# Sequence changes in a two-helix minibinder against a BAG domain-containing protein

The target is a BAG domain-containing protein from Candidatus Bathyarchaeota archaeon.

Target sequence: MQDELEQGRKEDSGRIEQTIECAEELSKMVQSLNTALSRGDFEELREILRKVKKRILELENYLNMID

Starting minibinder: GIKKLVEESLSLLDEIKDSINKIIKLLAKHKKKRPDDPPGGDKGIKDFIKEVAKLIDKIAKATDKLIIVLKKMEEEAEKEEKESKQ

Backbone model:
Amino acid sequence: MQDELEQGRKEDSGRIEQTIECAEELSKMVQSLNTALSRGDFEELREILRKVKKRILELENYLNMID
Amino acid sequence: GIKKLVEESLSLLDEIKDSINKIIKLLAKHKKKRPDDPPGGDKGIKDFIKEVAKLIDKIAKATDKLIIVLKKMEEEAEKEEKESKQ
């Protein structure tokens, strides 16, 4: 009986951990923005920005599931 | 509590989105310029690069803050679980 309530809390903790992992990947992609800028590769910069926007949508989804 | 930390996290994501949209607008402006810049050399390119670098720095700082807030949220979730067992 208590296991079902604790499983619900484990699911929230797992979502927070997934959100942290996603945010850490976002941080790596943001560092890639600096690299692209220093190289003057504006097409790469645009592509990385597109991927960052997708990652932000994933983060928003994870955050909206934490309740 | 956790709700406040979720709200703070979402606000940081909005800041990052705003900065990204500004970079995209700057990239669109830069692309519209002719390949032959007017006399005055690369001043426009240097200002563009400085402004983009500033926005990337804002994104990096907001991302670092986001990770801190998410780790606090993890700690709060663990604390609330511990207190509910007491």
């Amino acid at each position: 009986m208590q296991d079902e309530l604790e499983q619900g809390r484990k699911e929230d903790s797992g979502r927070i951990e997934q959100t942290i992992e996603c945010a850490e990947e976002l941080s790596k992609m943001v560092q890639s923005l600096n690299t692209a800028l220093s190289r003057g590769d504006f097409e790469e910069l645009r592509e990385i920005l597109r991927k960052v926007k997708k990652r932000i949508l994933e983060l928003e989804n994870y955050l909206n599931m934490i309740d | 509590g956790i709700k406040k930390l979720v709200e703070e996290s979402l606000s940081l994501l909005d800041e990052i989105k705003d900065s990204i949209n500004k970079i995209i607008k700057l990239l669109a402006k830069h692309k519209k310029k002719r390949p032959d810049d007017p006399p005055g050399g690369d001043k426009g390119i240097k200002d563009f690069i400085k402004e983009v670098a500033k926005l990337i720095d804002k994104i990096a700082k907001a991302t670092d803050k986001l990770i801190i807030v998410l780790k606090k949220m993890e700690e709060e979730a663990e604390k609330e679980e511990k207190e509910s067992k007491q």

Every structure here, and every change in binding, is a computed prediction; nothing has been measured in the lab.

## L13A, I23M and A53Y

This variant ranks lower than the starting design. A variant replaces the running best only when it ranks higher, so the starting design stays. On the binder's helix 1, L13 packs against the target's I56, L59 and E60, and I23 against its L49; on helix 2, A53 only grazes L37. The model finds no reliable placement for the mutated binder, so the new contacts can't be read. L13A removes most of a greasy side chain, which may contribute, but the mutations are not separated.

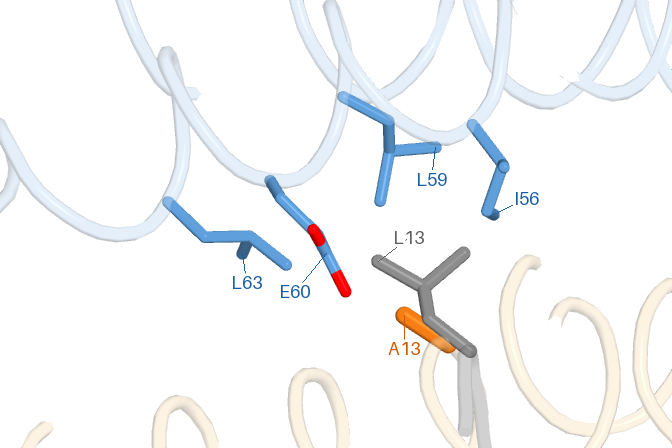
L13A on the binder, old side chain gray and new one orange, with the target's I56, L59, E60 and L63 in blue. Here and below, any dashes link polar atoms that lie close in one sampled model; a bond that most other predictions lack is treated as absent in the text.

## I49T and M73H

Computed binding goes down for this pair, both on helix 2. In the running best, I49 packs on the target's L37, while M73 sits near the other end of the helix against I16 and I66. The variant's pose is too uncertain to show what replaces these contacts. Both mutations put a more polar side chain against hydrophobic target residues, a plausible reason for the drop, though either could be responsible.

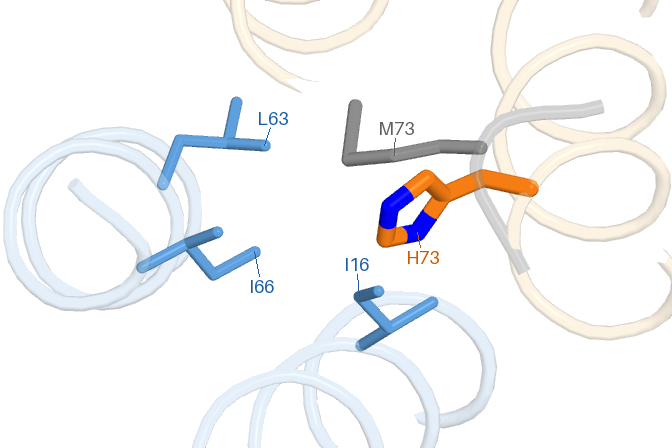
M73H beside the target's I16, L63 and I66.

## M73L, K82A and S84L

This variant ranks about level with the running best and is not carried forward. L73 still packs on the target's I16 but loses I66. K82 has no steady target contact before or after its change to alanine. Near the end of helix 2, S84 gives up a hydrogen bond to the target's R9, and L84 packs on L5 and R9 instead. One hydrophobic side chain replaces another at 73, and the exchange at 84 appears roughly neutral in this company.

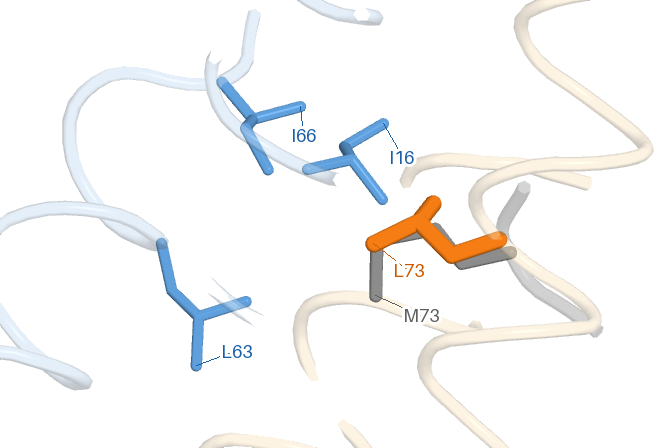
M73L beside the target's I16, L63 and I66.

## T63I, L70Q and S84L

Here computed binding goes down. T63 and L70 lie along the middle of helix 2, where T63 packs on the target's L26 and S27 and L70 on T19 and I20. S84 again loses its serine, which bonds to R9. No dependable pose emerges for the variant. Since S84L also appears in the variant that ranks level, suspicion falls more on T63I or L70Q; the latter sets a polar amide against the hydrophobic I20.

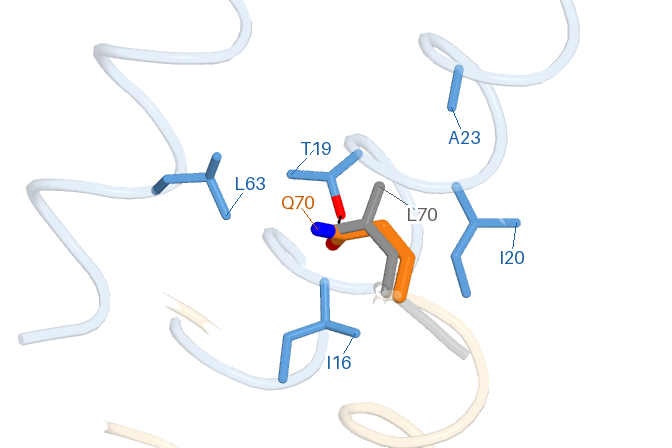
L70Q beside the target's I16, T19, I20, A23 and L63.

## I24L and A77N

This variant ranks higher, and both mutations are carried forward in the new running best. On helix 1, I24 only brushes the target's L49 and K53, whereas L24 packs on L49. On helix 2, A77 lightly touches I16, whereas N77 packs on it. The binder's H30 loses its packing on F42 in exchange. Fuller contact from two larger or differently shaped side chains may explain the gain, but it can't be divided between them.

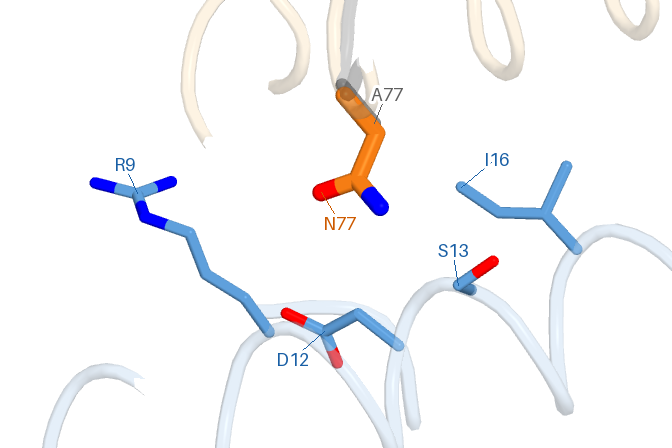
A77N beside the target's R9, D12, S13 and I16.

## H30Q and L70F

Computed binding goes down sharply. H30, near the end of helix 1, now only grazes the target's F42, while L70 packs on T19 and I20. The variant has no trustworthy pose, so neither replacement can be traced. Given how little H30 touches, the bulkier aromatic ring at 70 is the likelier source of trouble, perhaps because it doesn't fit the space leucine fills.

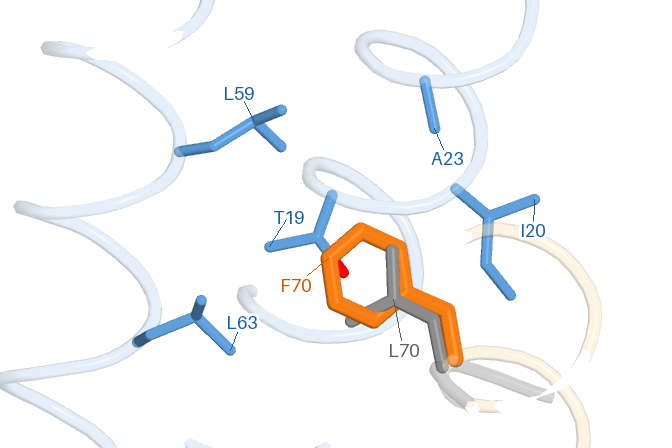
L70F beside the target's T19, I20, A23, L59 and L63.

## K17E, L70F and K71A

This variant ranks far lower than the running best. K17 on helix 1 packs on the target's I56 and forms a salt bridge with E60. On helix 2, L70 packs on T19 and I20, and its neighbor K71 makes slight contact with I20 and E24. The predicted complex is again unreliable. K17E would place a negative charge where a positive one pairs with E60, a probable cost, but L70F is present too and the blame can't be assigned.

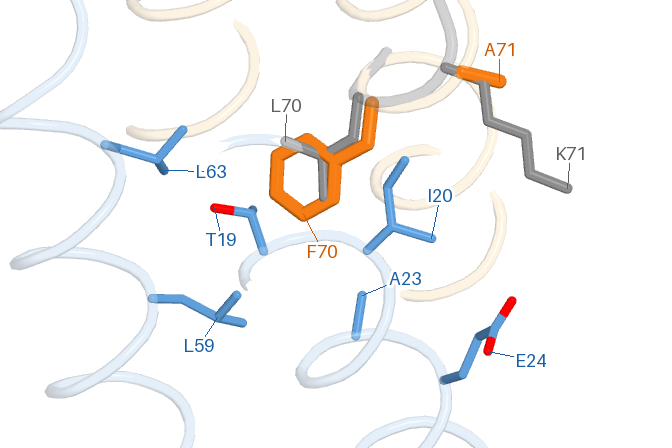
L70F and K71A beside the target's T19, I20, A23, E24, L59 and L63.

## L13D, A53W and E80D

Computed binding falls a long way. L13 packs on the target's I56, L59 and E60; A53 skims L37; and E80, late in helix 2, forms a salt bridge with R9. How the new side chains would sit is unresolved. E80D at least keeps the negative charge. L13D instead brings a charge to a hydrophobic patch and close to the like-charged E60, which probably hurts, though the large tryptophan at 53 may also contribute.

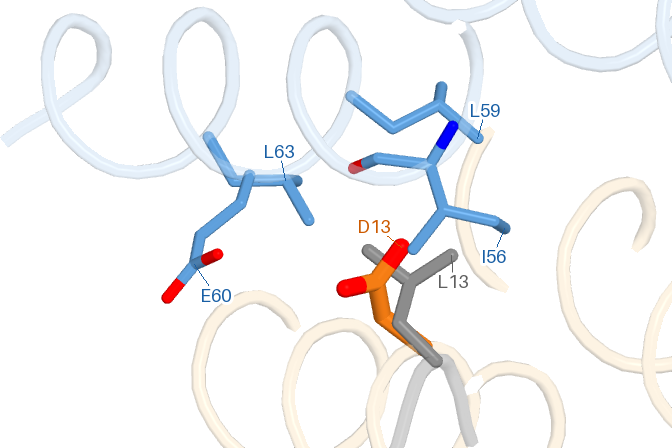
L13D beside the target's I56, L59, E60 and L63.

## H30V, F48Y and L70T

This variant ranks far lower. H30 lightly touches the target's F42, and F48, near the start of helix 2, packs on that same phenylalanine. L70 covers T19 and I20. With no confident model of the mutated complex, the new contacts remain unknown. L70T shortens a hydrophobic side chain and adds polarity, a possible cause, but F48Y also adds a polar group against F42, and the effects are not isolated.

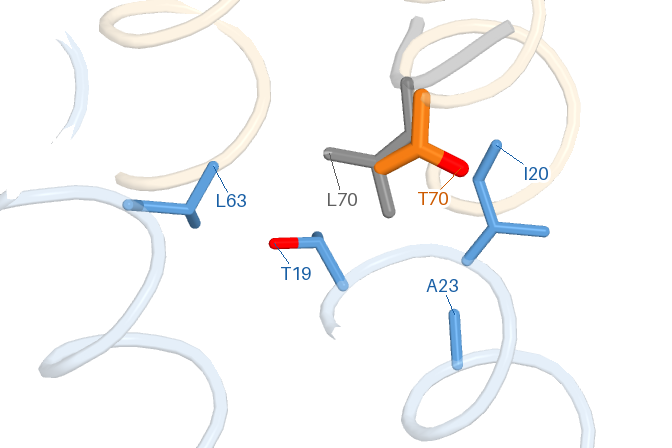
L70T beside the target's T19, I20, A23 and L63.

## L10I, L13M and L66Y

Again computed binding goes down by a large margin. On helix 1, L10 packs on the target's E60 and L63, and L13 on I56, L59 and E60. L66 on helix 2 makes only passing contact with A23 and L59. The replacements have no readable contacts. L10I and L13M both stay hydrophobic, so loss of greasy character can't be the whole story; changed shape, or the bulk of Y66, may matter.

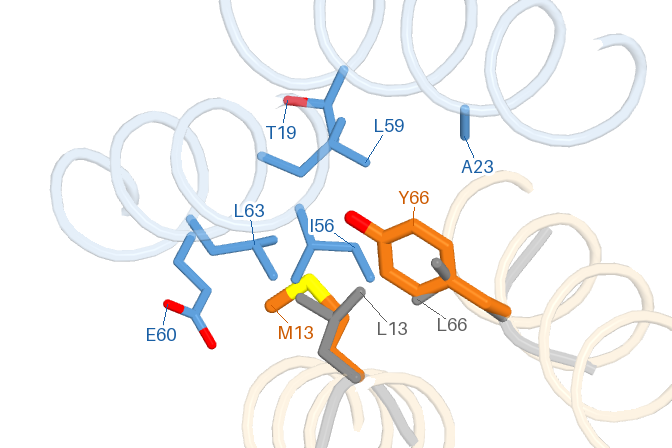
L13M and L66Y beside the target's T19, A23, I56, L59, E60 and L63.

## L27Q and I56H

This variant ranks lower, this time with a pose clear enough to inspect. On helix 1, L27 packs on the target's F42 and L45; Q27 instead hydrogen-bonds to the backbone of F42 and packs on R46. On helix 2, I56 packs on L33 and L37; H56 bonds to the backbone of V30 and packs on L33 and N34. K17 also loses its packing on I56 of the target. The new hydrogen bonds apparently don't repay the hydrophobic contact given up.

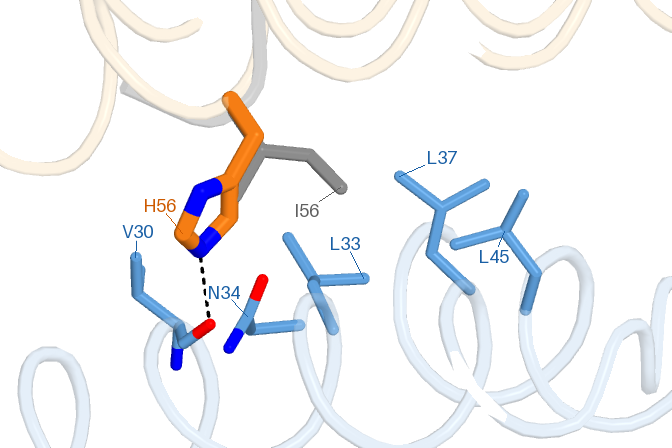
I56H beside the target's V30, L33, N34, L37 and L45.

## D14E, I49R and L70R

Computed binding goes down. D14 on helix 1 lies near the target's like-charged E60, and E14 does the same. On helix 2, R49 still packs on L37, while R70 exchanges T19 for I16, keeps I20 and gains a salt bridge with E17. The whole binder shifts, however: its I56 loses L33 and L37, and its T63 loses L26. New contacts by L10, P39 and F48 don't make up the difference. The added salt bridge may come at the expense of hydrophobic packing elsewhere.

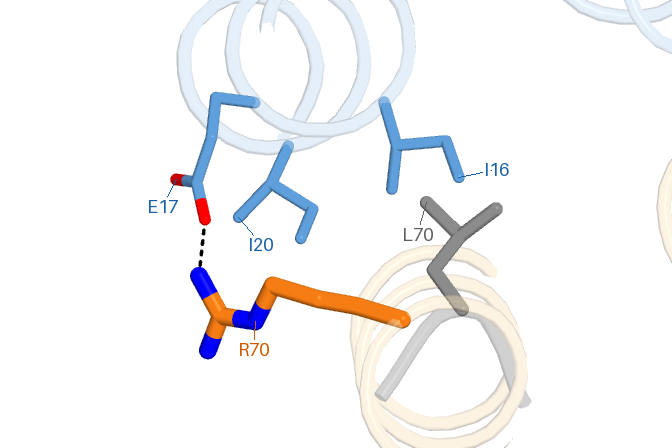
L70R beside the target's I16, E17 and I20, with the old binder laid onto the new pose.

## L13F and T63V

This variant ranks far lower. L13 packs on the target's I56, L59 and E60 from helix 1, and T63 on L26 and S27 from helix 2. The mutated complex can't be placed with confidence. Both new side chains are hydrophobic, so polarity is not the problem; the larger ring at 13 may be hard to accommodate, although T63V is not ruled out.

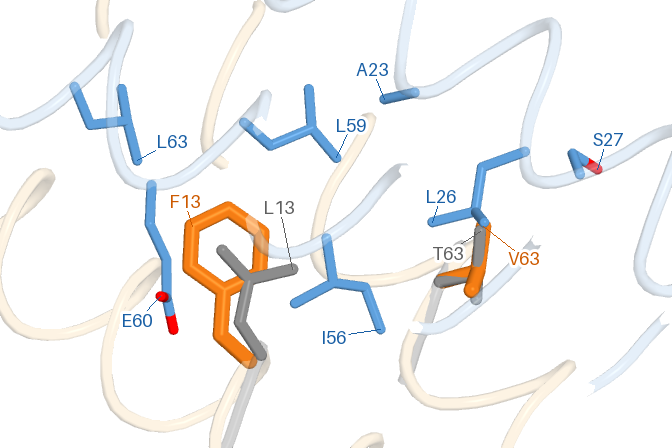
L13F and T63V beside the target's A23, L26, S27, I56, L59, E60 and L63.

## I16V, I49V and E81D

Computed binding is essentially unchanged, and the running best stays. V16 on helix 1 still packs on the target's I56, and V49 on helix 2 still packs on L37. E81, near the end of helix 2, packs on R9, which D81 scarcely reaches. H30 regains its packing on F42. Trimming isoleucine to valine keeps a compact hydrophobic side chain, which probably explains why so little changes.

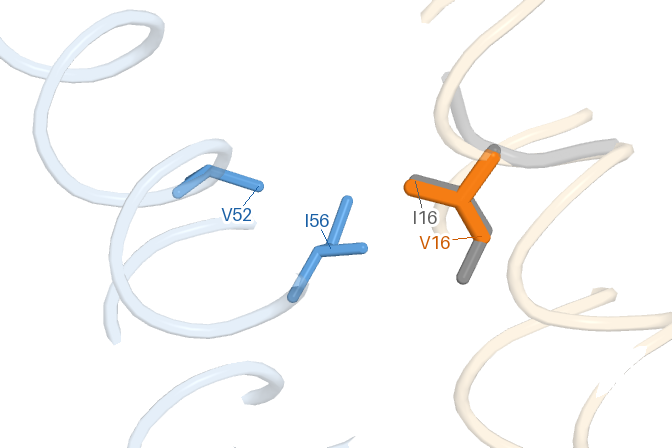
I16V beside the target's V52 and I56.

## L10E and E80K

This variant ranks lower. L10 packs on the target's E60 and L63, whereas E10 makes only weak contact with L63 and N64. At the far end of the interface, E80 forms a salt bridge with R9, and K80 has no steady contact at all. H30 packs on F42 again, without rescuing the result. Both mutations carry an unfavorable charge change, one near E60 and the other near R9, so they may share the loss.

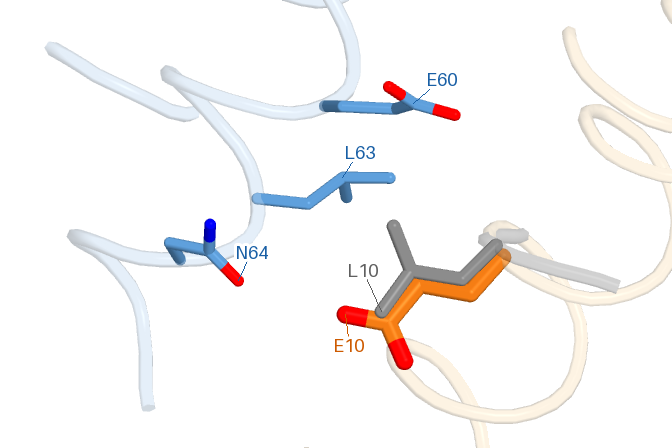
L10E beside the target's E60, L63 and N64.

## L10F, F48G and L66S

Computed binding goes down heavily, and the binder shifts. F10 leaves the target's E60 and L63 for L37 and S38. G48 has no steady contact where F48 packs on F42, and S66 now packs on F42 rather than grazing A23 and L59. V6 loses I66, L13 loses E60 and I49 loses L37. Removing the side chain of F48 may weaken the anchoring, but the shift can't be pinned on one mutation.

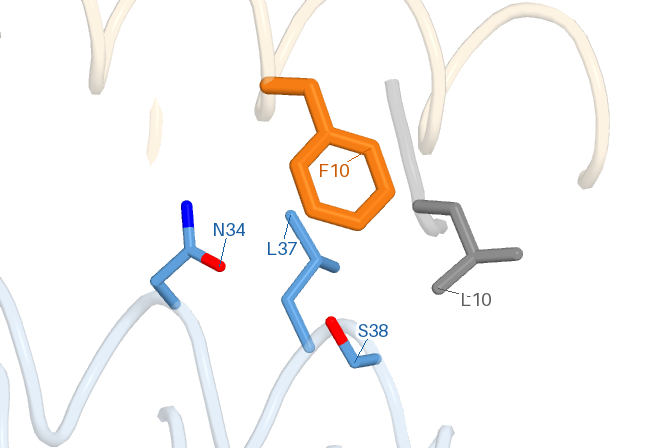
L10F beside the target's N34, L37 and S38, with the old binder laid onto the new pose.

## D47K, T63V and L70N

This variant ranks lower. K47, like D47, has no steady target contact, and V63 keeps the packing of T63 on L26 and S27. N70 differs more: it hydrogen-bonds to the backbone of T19 but no longer packs on T19 and I20. The binder's E74 also loses I16, while L66 gains A23 and M73 gains L63. The lost hydrophobic cover at 70 is the likeliest reason, since the other two positions keep their contacts much as before.

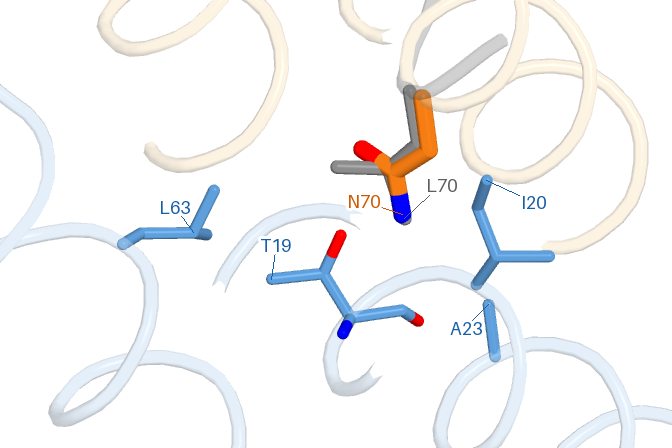
L70N beside the target's T19, I20, A23 and L63.

## V6K, L10Y and I20Y

This variant ranks far higher and becomes the running best, with all three helix 1 mutations carried forward. V6 packs on the target's L63 and I66; K6 instead hydrogen-bonds to the backbone of I66. Y10 keeps L63, gives up E60 and bonds to N64. Y20 keeps the packing of I20 on L49, V52 and K53, adds I56, and bonds to the backbone of L49. L13 loses I56 and L24 loses L49, but I16 gains L26. The tyrosines can combine aromatic packing with polar contact, a likely advantage, though the gain belongs to the set.

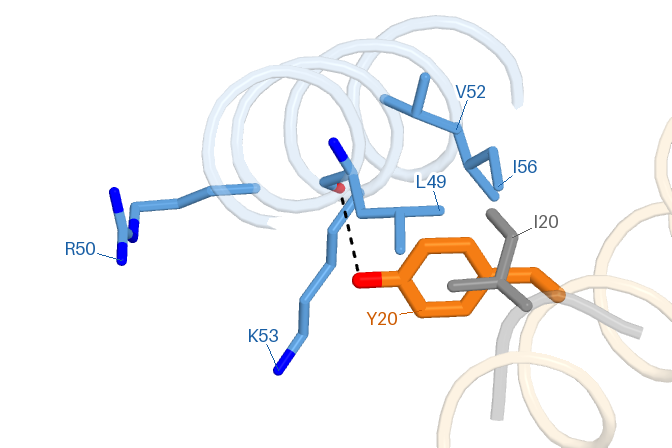
I20Y beside the target's L49, R50, V52, K53 and I56.

## The overall best design

The best design combines I24L and A77N with V6K, L10Y and I20Y, and is predicted to bind far better than the starting design.

Final sequence: GIKKLKEESYSLLDEIKDSYNKILKLLAKHKKKRPDDPPGGDKGIKDFIKEVAKLIDKIAKATDKLIIVLKKMEEENEKEEKESKQ

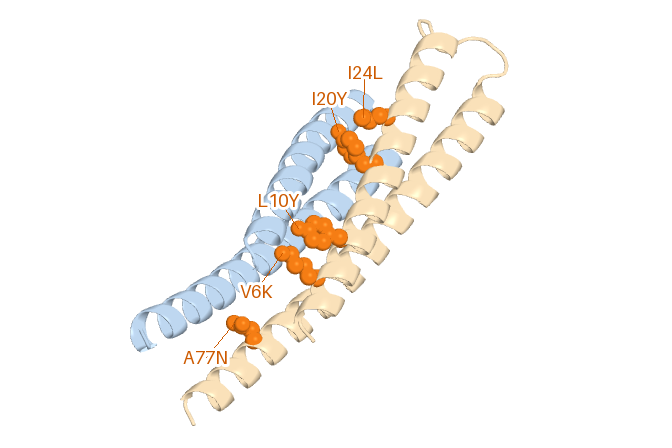
The whole final complex, target pale blue and binder pale orange, with the side chains that differ from the start as orange spheres.

## What this target wants from a binder

The predictions favor two helices that lay a largely hydrophobic face along the target, with polar groups where they find partners. On helix 1, position 13 seems to need leucine: alanine, aspartate, methionine and phenylalanine all appear in lower-ranking variants, though never alone. Positions 10 and 20 favor tyrosine in the best combination, near N64 and L49; at 10, isoleucine, glutamate and phenylalanine all occur in losing sets. Lysine suits position 6 in that same combination, and lysine at 17 matches the target's E60.

On helix 2, leucine at 70 is the most consistent preference, facing T19 and I20. Polar, charged, shorter and aromatic replacements all accompany losses, even when they gain a hydrogen bond or salt bridge. Position 49 tolerates valine, and 73 tolerates leucine. F48 and I56 are best kept hydrophobic, against F42 and L33. Asparagine at 77 is favored alongside L24, and a negative charge at 80 suits R9.

The predictions advise against trading buried hydrophobic contact for an isolated polar one, placing negative charge near E60 or positive charge near R9, and putting large aromatics at 53, where both tyrosine and tungsten-sized tryptophan occur only in losing sets. Most of these lessons come from combined mutations, so single changes would be the clearest next test.